The binder covered a mostly helical surface of a CdiI immunity protein domain-containing protein from Agrobacterium, together with an adjoining loop. It was a 92-residue minibinder, and it met this surface with its first and third helices and two strands.

Target sequence: MSNTTIIERIKTTWYDFSVGELALTAFIDNYHRDVDAPEGLPYPLIVEAREIAHELQALVWAIKEDCVVDTLPAFRSLTAWIAKVQALRN

Starting binder sequence: MIRIKKETLIEWLEIMKEDLEGILEFYKENGASEEQIEETEEVIERLEEMLEEVEESEDEIVEIPEKEYFRIFGKAIDVKLDYLDFERRLNN

Predicted starting complex, target first:
Amino acid sequence: MSNTTIIERIKTTWYDFSVGELALTAFIDNYHRDVDAPEGLPYPLIVEAREIAHELQALVWAIKEDCVVDTLPAFRSLTAWIAKVQALRN
Amino acid sequence: MIRIKKETLIEWLEIMKEDLEGILEFYKENGASEEQIEETEEVIERLEEMLEEVEESEDEIVEIPEKEYFRIFGKAIDVKLDYLDFERRLNN
Repeated sequence: MSNTTIIERIKTTWYDFSVGELALTAFIDNYHRDVDAPEGLPYPLIVEAREIAHELQALVWAIKEDCVVDTLPAFRSLTAWIAKVQALRN
Repeated sequence: MIRIKKETLIEWLEIMKEDLEGILEFYKENGASEEQIEETEEVIERLEEMLEEVEESEDEIVEIPEKEYFRIFGKAIDVKLDYLDFERRLNN
């Protein structure tokens, strides 16, 4: 799967989440699936994406448990990861 | 409910606002569409409104409905994701 297609799918599911059409857990599942696609990303970027997905899942659990949260580190990591993937020529 | 420290939320709102202000200037200098510019300006305004409300809070921990929180930050992140795509296209 091309890097452009992966980014487009991630942006689409993020948009759906942001307007209330998709749950955060569903976004995380789609993100994880997109990153693990065959013939996709270099392994270090896959590992980084899995770390980000874990951080997002932890937020879901913390919010559900009424914990005090900090949501932006994970989302900044996500946007930084997207920038790295876009820098690839594929 | 999103529960977040007031100081942390103010910091994030300021960071996001600064990021989007930089994006707005880039858009204007590089011929982005009117829609992209207006959307970015609108999100900056919403971030400023929330910052003002949060600064008035006397509580150490601020509680915000999930829908409201993710609507604002979701839109801000969406603008940043669109910016990444715009910048990439300019470099082709």

All structures were predicted, and every verdict on binding was computed from them rather than measured. Each step altered the running best, initially the starting design, and was compared with it.

For the R3T+I77T variant, binding to the target probably persisted unchanged. On the binder's first strand, threonine 3 gave up arginine's contact with target D66 but kept the packing on V68 and the backbone hydrogen bond to V69. In the third helix, threonine 77 still touched target W14 and T79 but no longer F75. Neither substitution was kept.

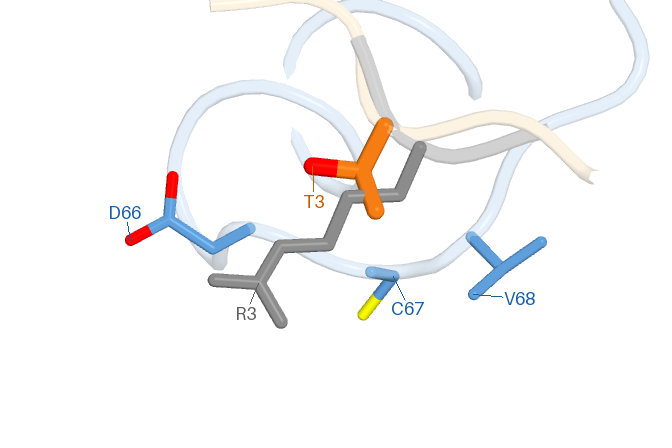
R3T beside target D66, C67 and V68, with the old side chain in gray, the new one in orange and target residues in blue. The close-ups each come from a single predicted structure, whose polar contacts are dashed; some don't hold up in repeat predictions, and the text doesn't count them.

The predicted binding outcome for I2D was a large loss. Binder I2, on the first strand, had packed against target I63, whereas the aspartate variant could not be placed on the target with confidence. A charge may have been poorly suited to this nonpolar contact, and isoleucine stayed.

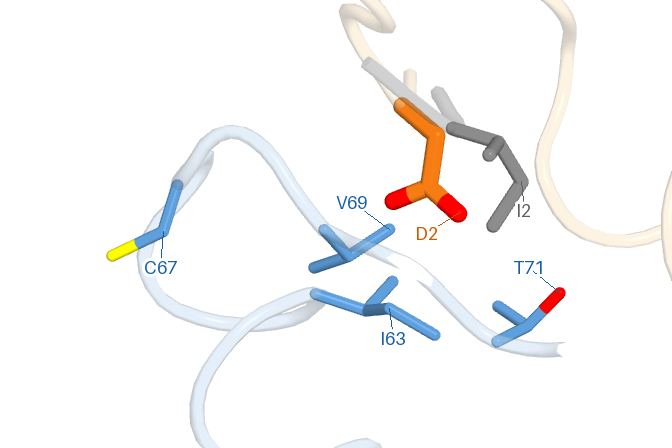
I2D, laid onto the earlier design's pose, with target I63, C67, V69 and T71.

The M1N change was predicted to be neutral for binding. Both methionine and asparagine only grazed target I63 from the binder's amino terminus, so there was apparently little to gain or lose. The running best stood.

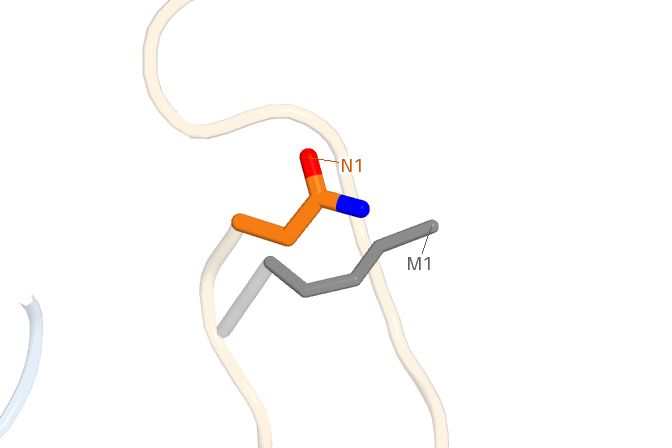
M1N, with no target residue near enough to be drawn.

With E66A+L81Y, modelled binding deteriorated sharply. Both positions lay in the binder's third helix. Alanine 66 lost the glutamate's packing on target I63, while tyrosine 81 kept leucine's contacts with target K11, W14 and I82 but not T79. The shortened side chain, the bulky ring or both could have been responsible, and the pair was discarded.

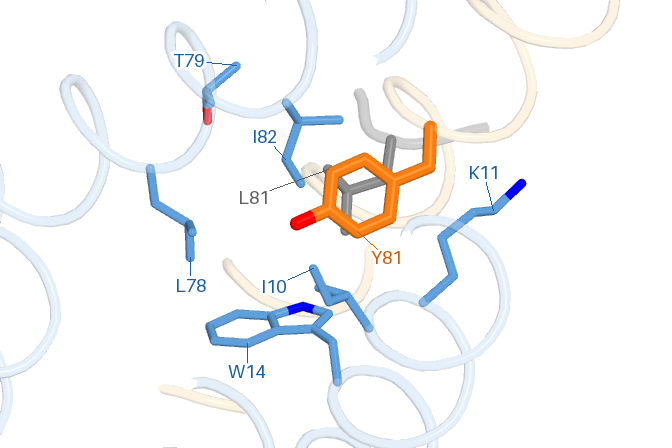
L81Y among target I10, K11, W14, L78, T79 and I82.

For I2F+K5Q, the computed outcome was a heavy loss. On the binder's first strand, I2 had rested on target I63 and K5 had just brushed V68, but the variant had no reliable binding geometry. Phenylalanine may have been too large for the spot, although its effect could not be separated from the glutamine's. Neither was retained.

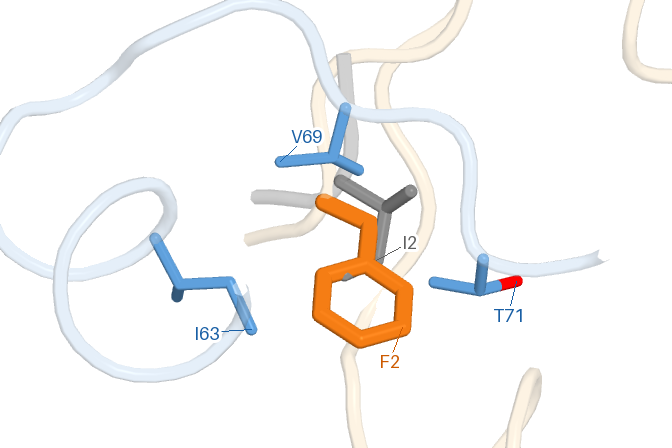
I2F near target I63, V69 and T71.

The D82E change left predicted binding about where it was. Neither acid made a lasting contact with the target from this position in the binder's third helix. Some contacts shifted elsewhere with no net benefit, and aspartate stayed.

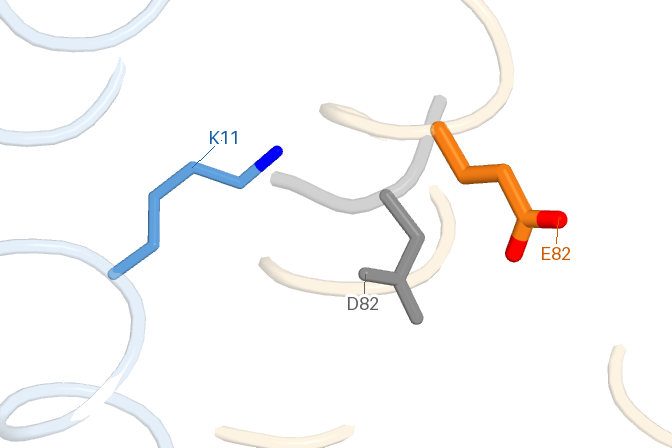
D82E near target K11.

For the D78Q variant, binding probably improved. The aspartate, in the binder's third helix, had hardly reached target W14 and Y15, whereas glutamine packed against both. A longer, uncharged side chain was plausibly a better partner for two aromatic rings. This variant became the running best.

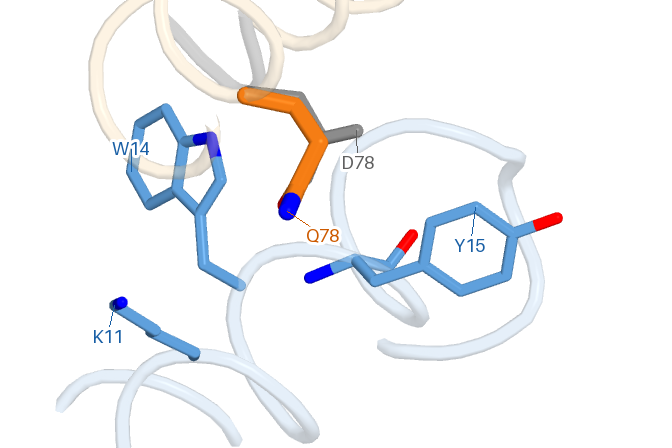
D78Q beside target K11, W14 and Y15.

Against the new running best, the predicted outcome for L81M was a wash. Methionine kept leucine's packing on target K11, W14 and I82 and touched L78 in place of T79, while binder D82 gained a salt bridge to K11. The site seemed to accept either flexible or branched nonpolar side chains of this size. Leucine was kept.

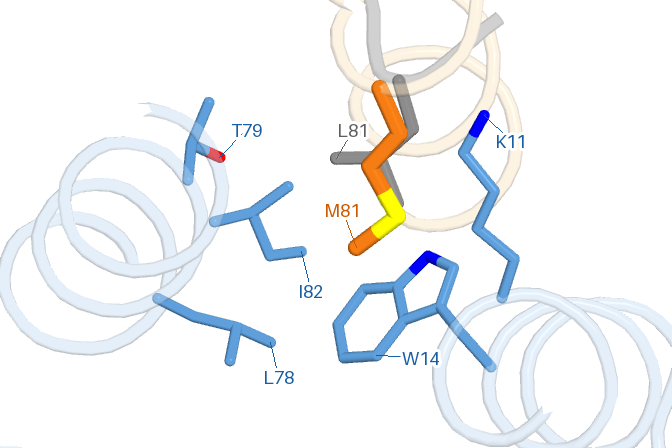
L81M among target K11, W14, L78, T79 and I82.

The W12N change helped predicted binding greatly. In the running best, this tryptophan of the binder's first helix packed on target L72 but lacked the hydrogen bond to D70 seen in the starting model. Asparagine made both contacts. Elsewhere, binder M16, F73 and K80 gained packing on target L72, F75 and T79, respectively, suggesting that a small amide let the surfaces settle together. W12N joined D78Q in the running best.

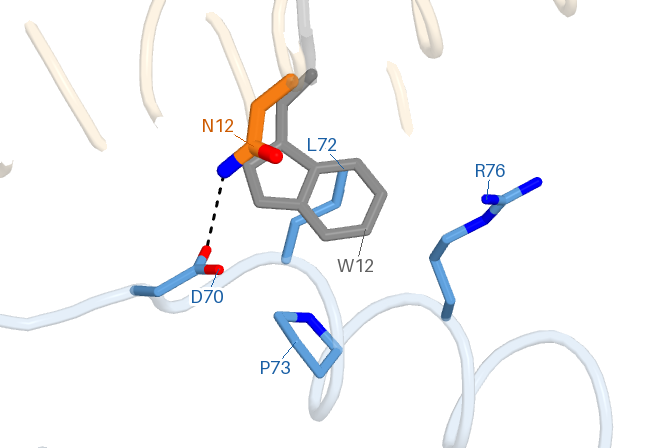
W12N with target D70, L72, P73 and R76.

For the L81E variant, binding was expected to deteriorate badly. Glutamate kept only the contact with target I82, giving up leucine's packing on K11 and W14, and the salt bridge from binder D85 to target K11 also disappeared. Even with a lysine nearby, the site appeared to need a nonpolar side chain. The substitution was dropped.

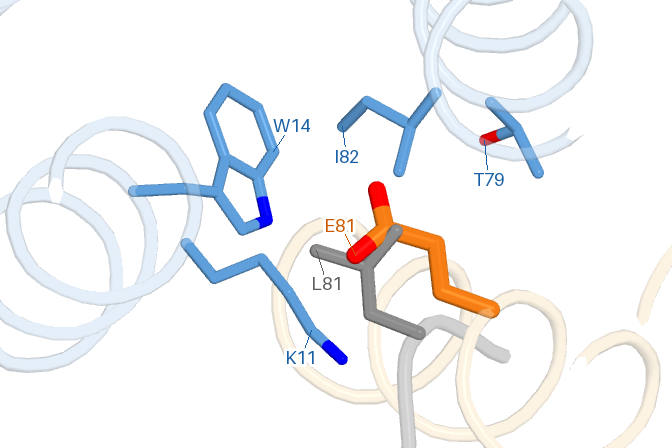
L81E with target K11, W14, T79 and I82.

The modelled outcome for I15E+M16L was a gain. Both original residues, in the binder's first helix, had packed on target L72. Leucine 16 preserved that contact, while glutamate 15 traded it for a salt bridge with target R76. The charge pair was a plausible source of the gain, but neither substitution was tested alone. Both entered the running best.

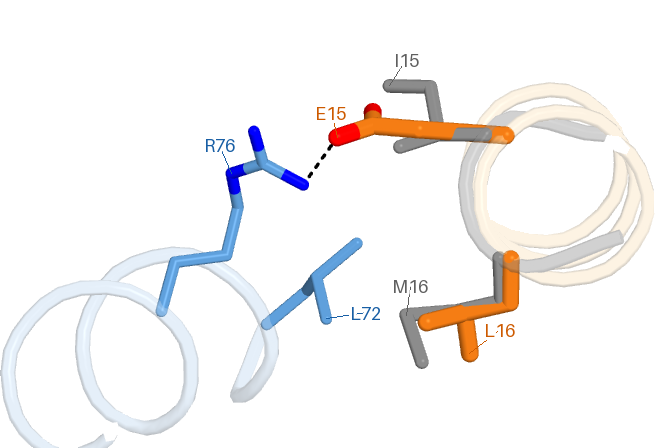
I15E+M16L beside target L72 and R76.

The N12Q change hurt predicted binding severely. Like asparagine, glutamine hydrogen-bonded to target D70 and packed on L72, so the local contacts did not explain the result. Its extra methylene may have disturbed a close fit, and far away binder R88 came near the like-charged target R89. Asparagine remained.

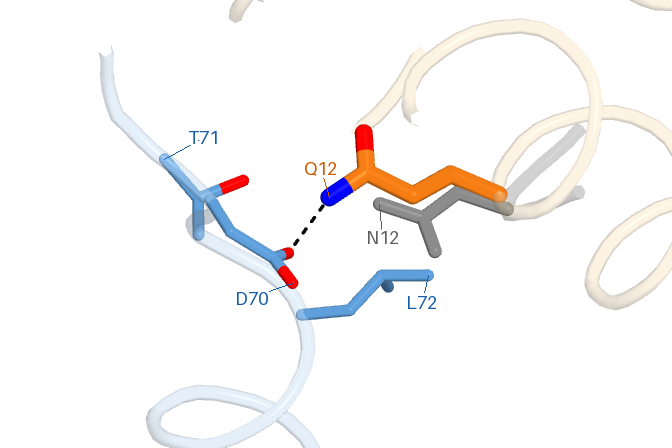
N12Q beside target D70, T71 and L72.

With Y69E, binding probably deteriorated a great deal. Glutamate preserved tyrosine's hydrogen bond and packing with target T71. Farther along the binder's third helix, however, G74 lost its backbone hydrogen bond to target W14, and Q78 lost its packing on W14 and Y15. The aromatic ring may have helped seat the whole helix, and tyrosine was retained.

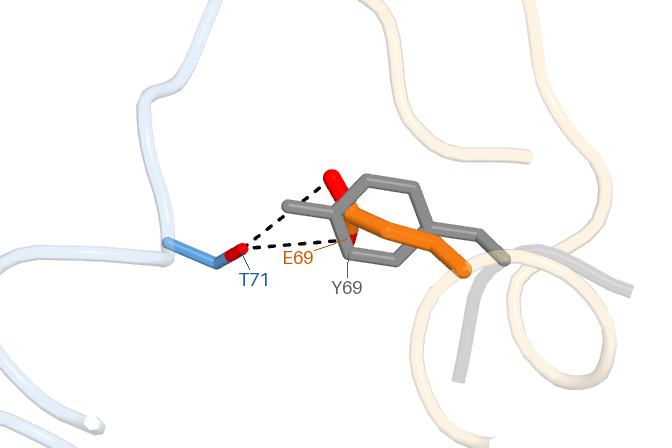
Y69E beside target T71.

The computed outcome for E66Q was a draw. Glutamine packed on target I63 just as glutamate had, suggesting that the charge at binder position 66 mattered little. The running best was unchanged.

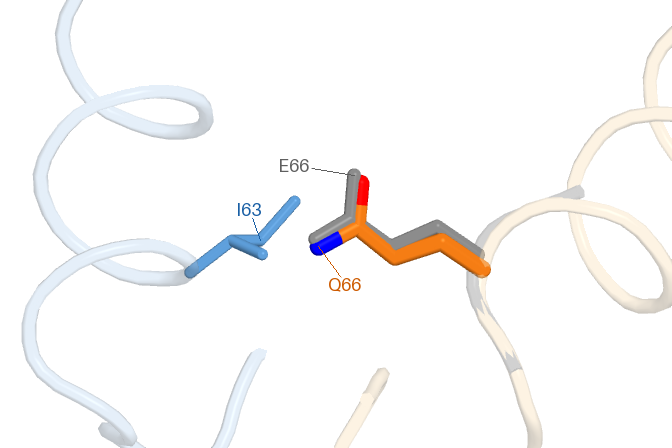
E66Q beside target I63.

The I61F change was neutral for modelled binding. On the binder's second strand, phenylalanine took over isoleucine's packing on target V68, while binder R3 lost its packing on target D66. The larger ring brought no evident advantage and was not adopted.

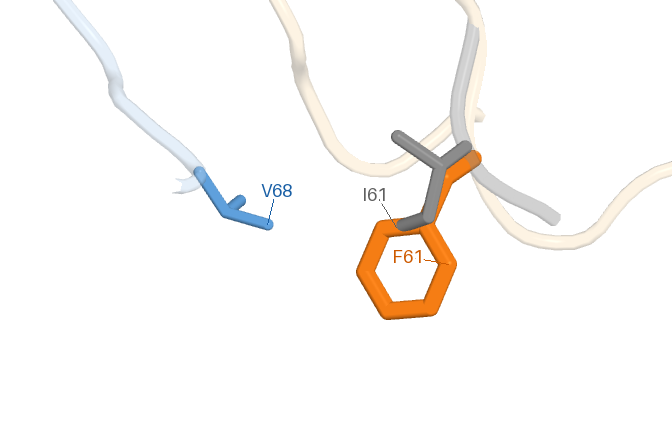
I61F beside target V68.

For the R3Y variant, binding probably stayed much the same. Tyrosine lacked arginine's hydrogen bond to the backbone of target D66, but kept the packing on D66 and V68 and the backbone pairing with V69. Binder Q78 also gained a hydrogen bond to the backbone of target Y15. Arginine stayed.

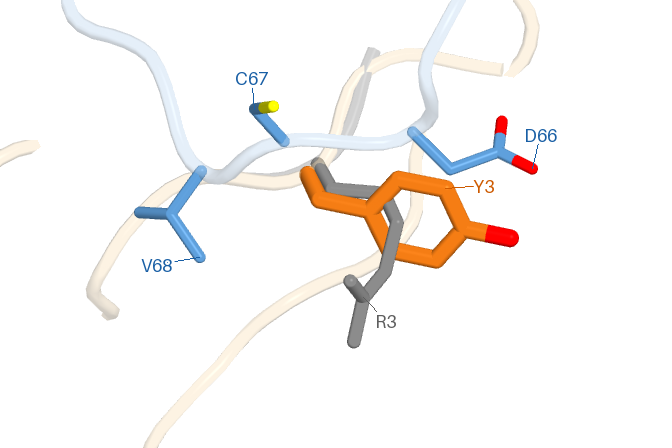
R3Y with target D66, C67 and V68.

The predicted outcome for N12D+I77L was a steep loss. Aspartate 12 still packed on target L72, but put a negative charge beside D70 where asparagine had made a hydrogen bond. Leucine 77 kept isoleucine's contacts with target W14 and F75. Repulsion was the likelier cause, although the two substitutions were not separated. Both were discarded.

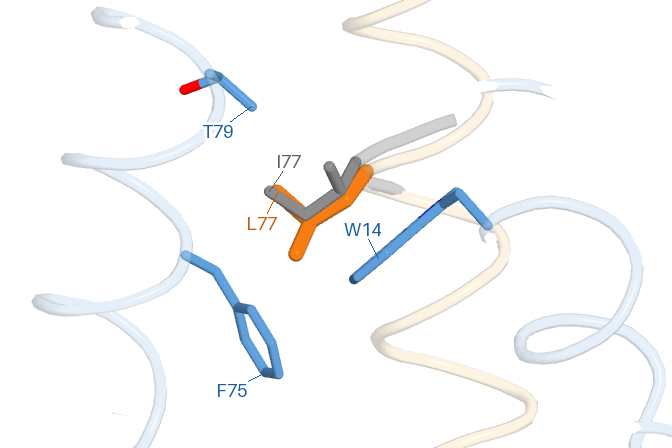
I77L with target W14, F75 and T79.

The R3K change made little difference to predicted binding and was not kept. Lysine lost the hydrogen bond to the backbone of target D66 while preserving the packing on D66 and V68. The backbone pairing with target V69 survived, as it had with threonine and tyrosine, which may explain why this position tolerated such different side chains.

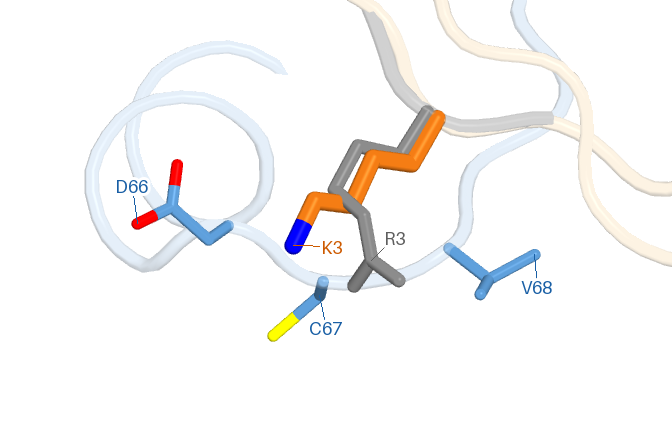
R3K with target D66, C67 and V68.

The best design overall carried W12N+I15E+M16L+D78Q. It was predicted to bind far better than the starting design, and its interface was modelled with confidence.

Final binder sequence: MIRIKKETLIENLEELKEDLEGILEFYKENGASEEQIEETEEVIERLEEMLEEVEESEDEIVEIPEKEYFRIFGKAIQVKLDYLDFERRLNN

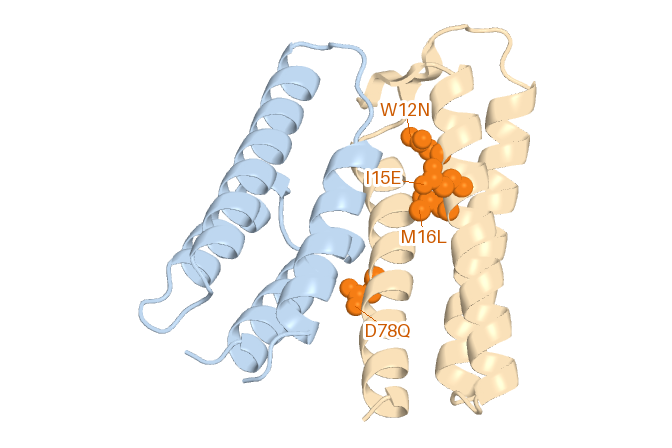
The whole final complex, with the target in pale blue, the binder in pale orange and the side chains that differ from the start as orange spheres.

The predictions favored a binder that covered the target's aromatic and aliphatic side chains and met its charges with suitable partners. Along the third helix, binder F70, F73 and I77 covered target F75, and the backbone of G74 hydrogen-bonded to W14. Glutamine was preferred to aspartate at binder position 78, against target W14 and Y15. Position 81 suited leucine or methionine but not glutamate, and tyrosine there fared poorly as part of a pair. Position 69, against target T71, favored tyrosine over glutamate.

In the first helix, the predictions favored asparagine at binder position 12, facing target D70, over the larger tryptophan and glutamine; an acid there was probably also best avoided. E15 and L16 were favored together, pairing with target R76 and packing on L72, respectively. On the first strand, isoleucine was the safest choice at position 2, against target I63, since variants with a charge or a ring there lost a dependable binding geometry. Binder positions 1, 3, 61, 66 and 82 offered more freedom, with position 3 keeping its backbone bond to the target's loop under every side chain tried.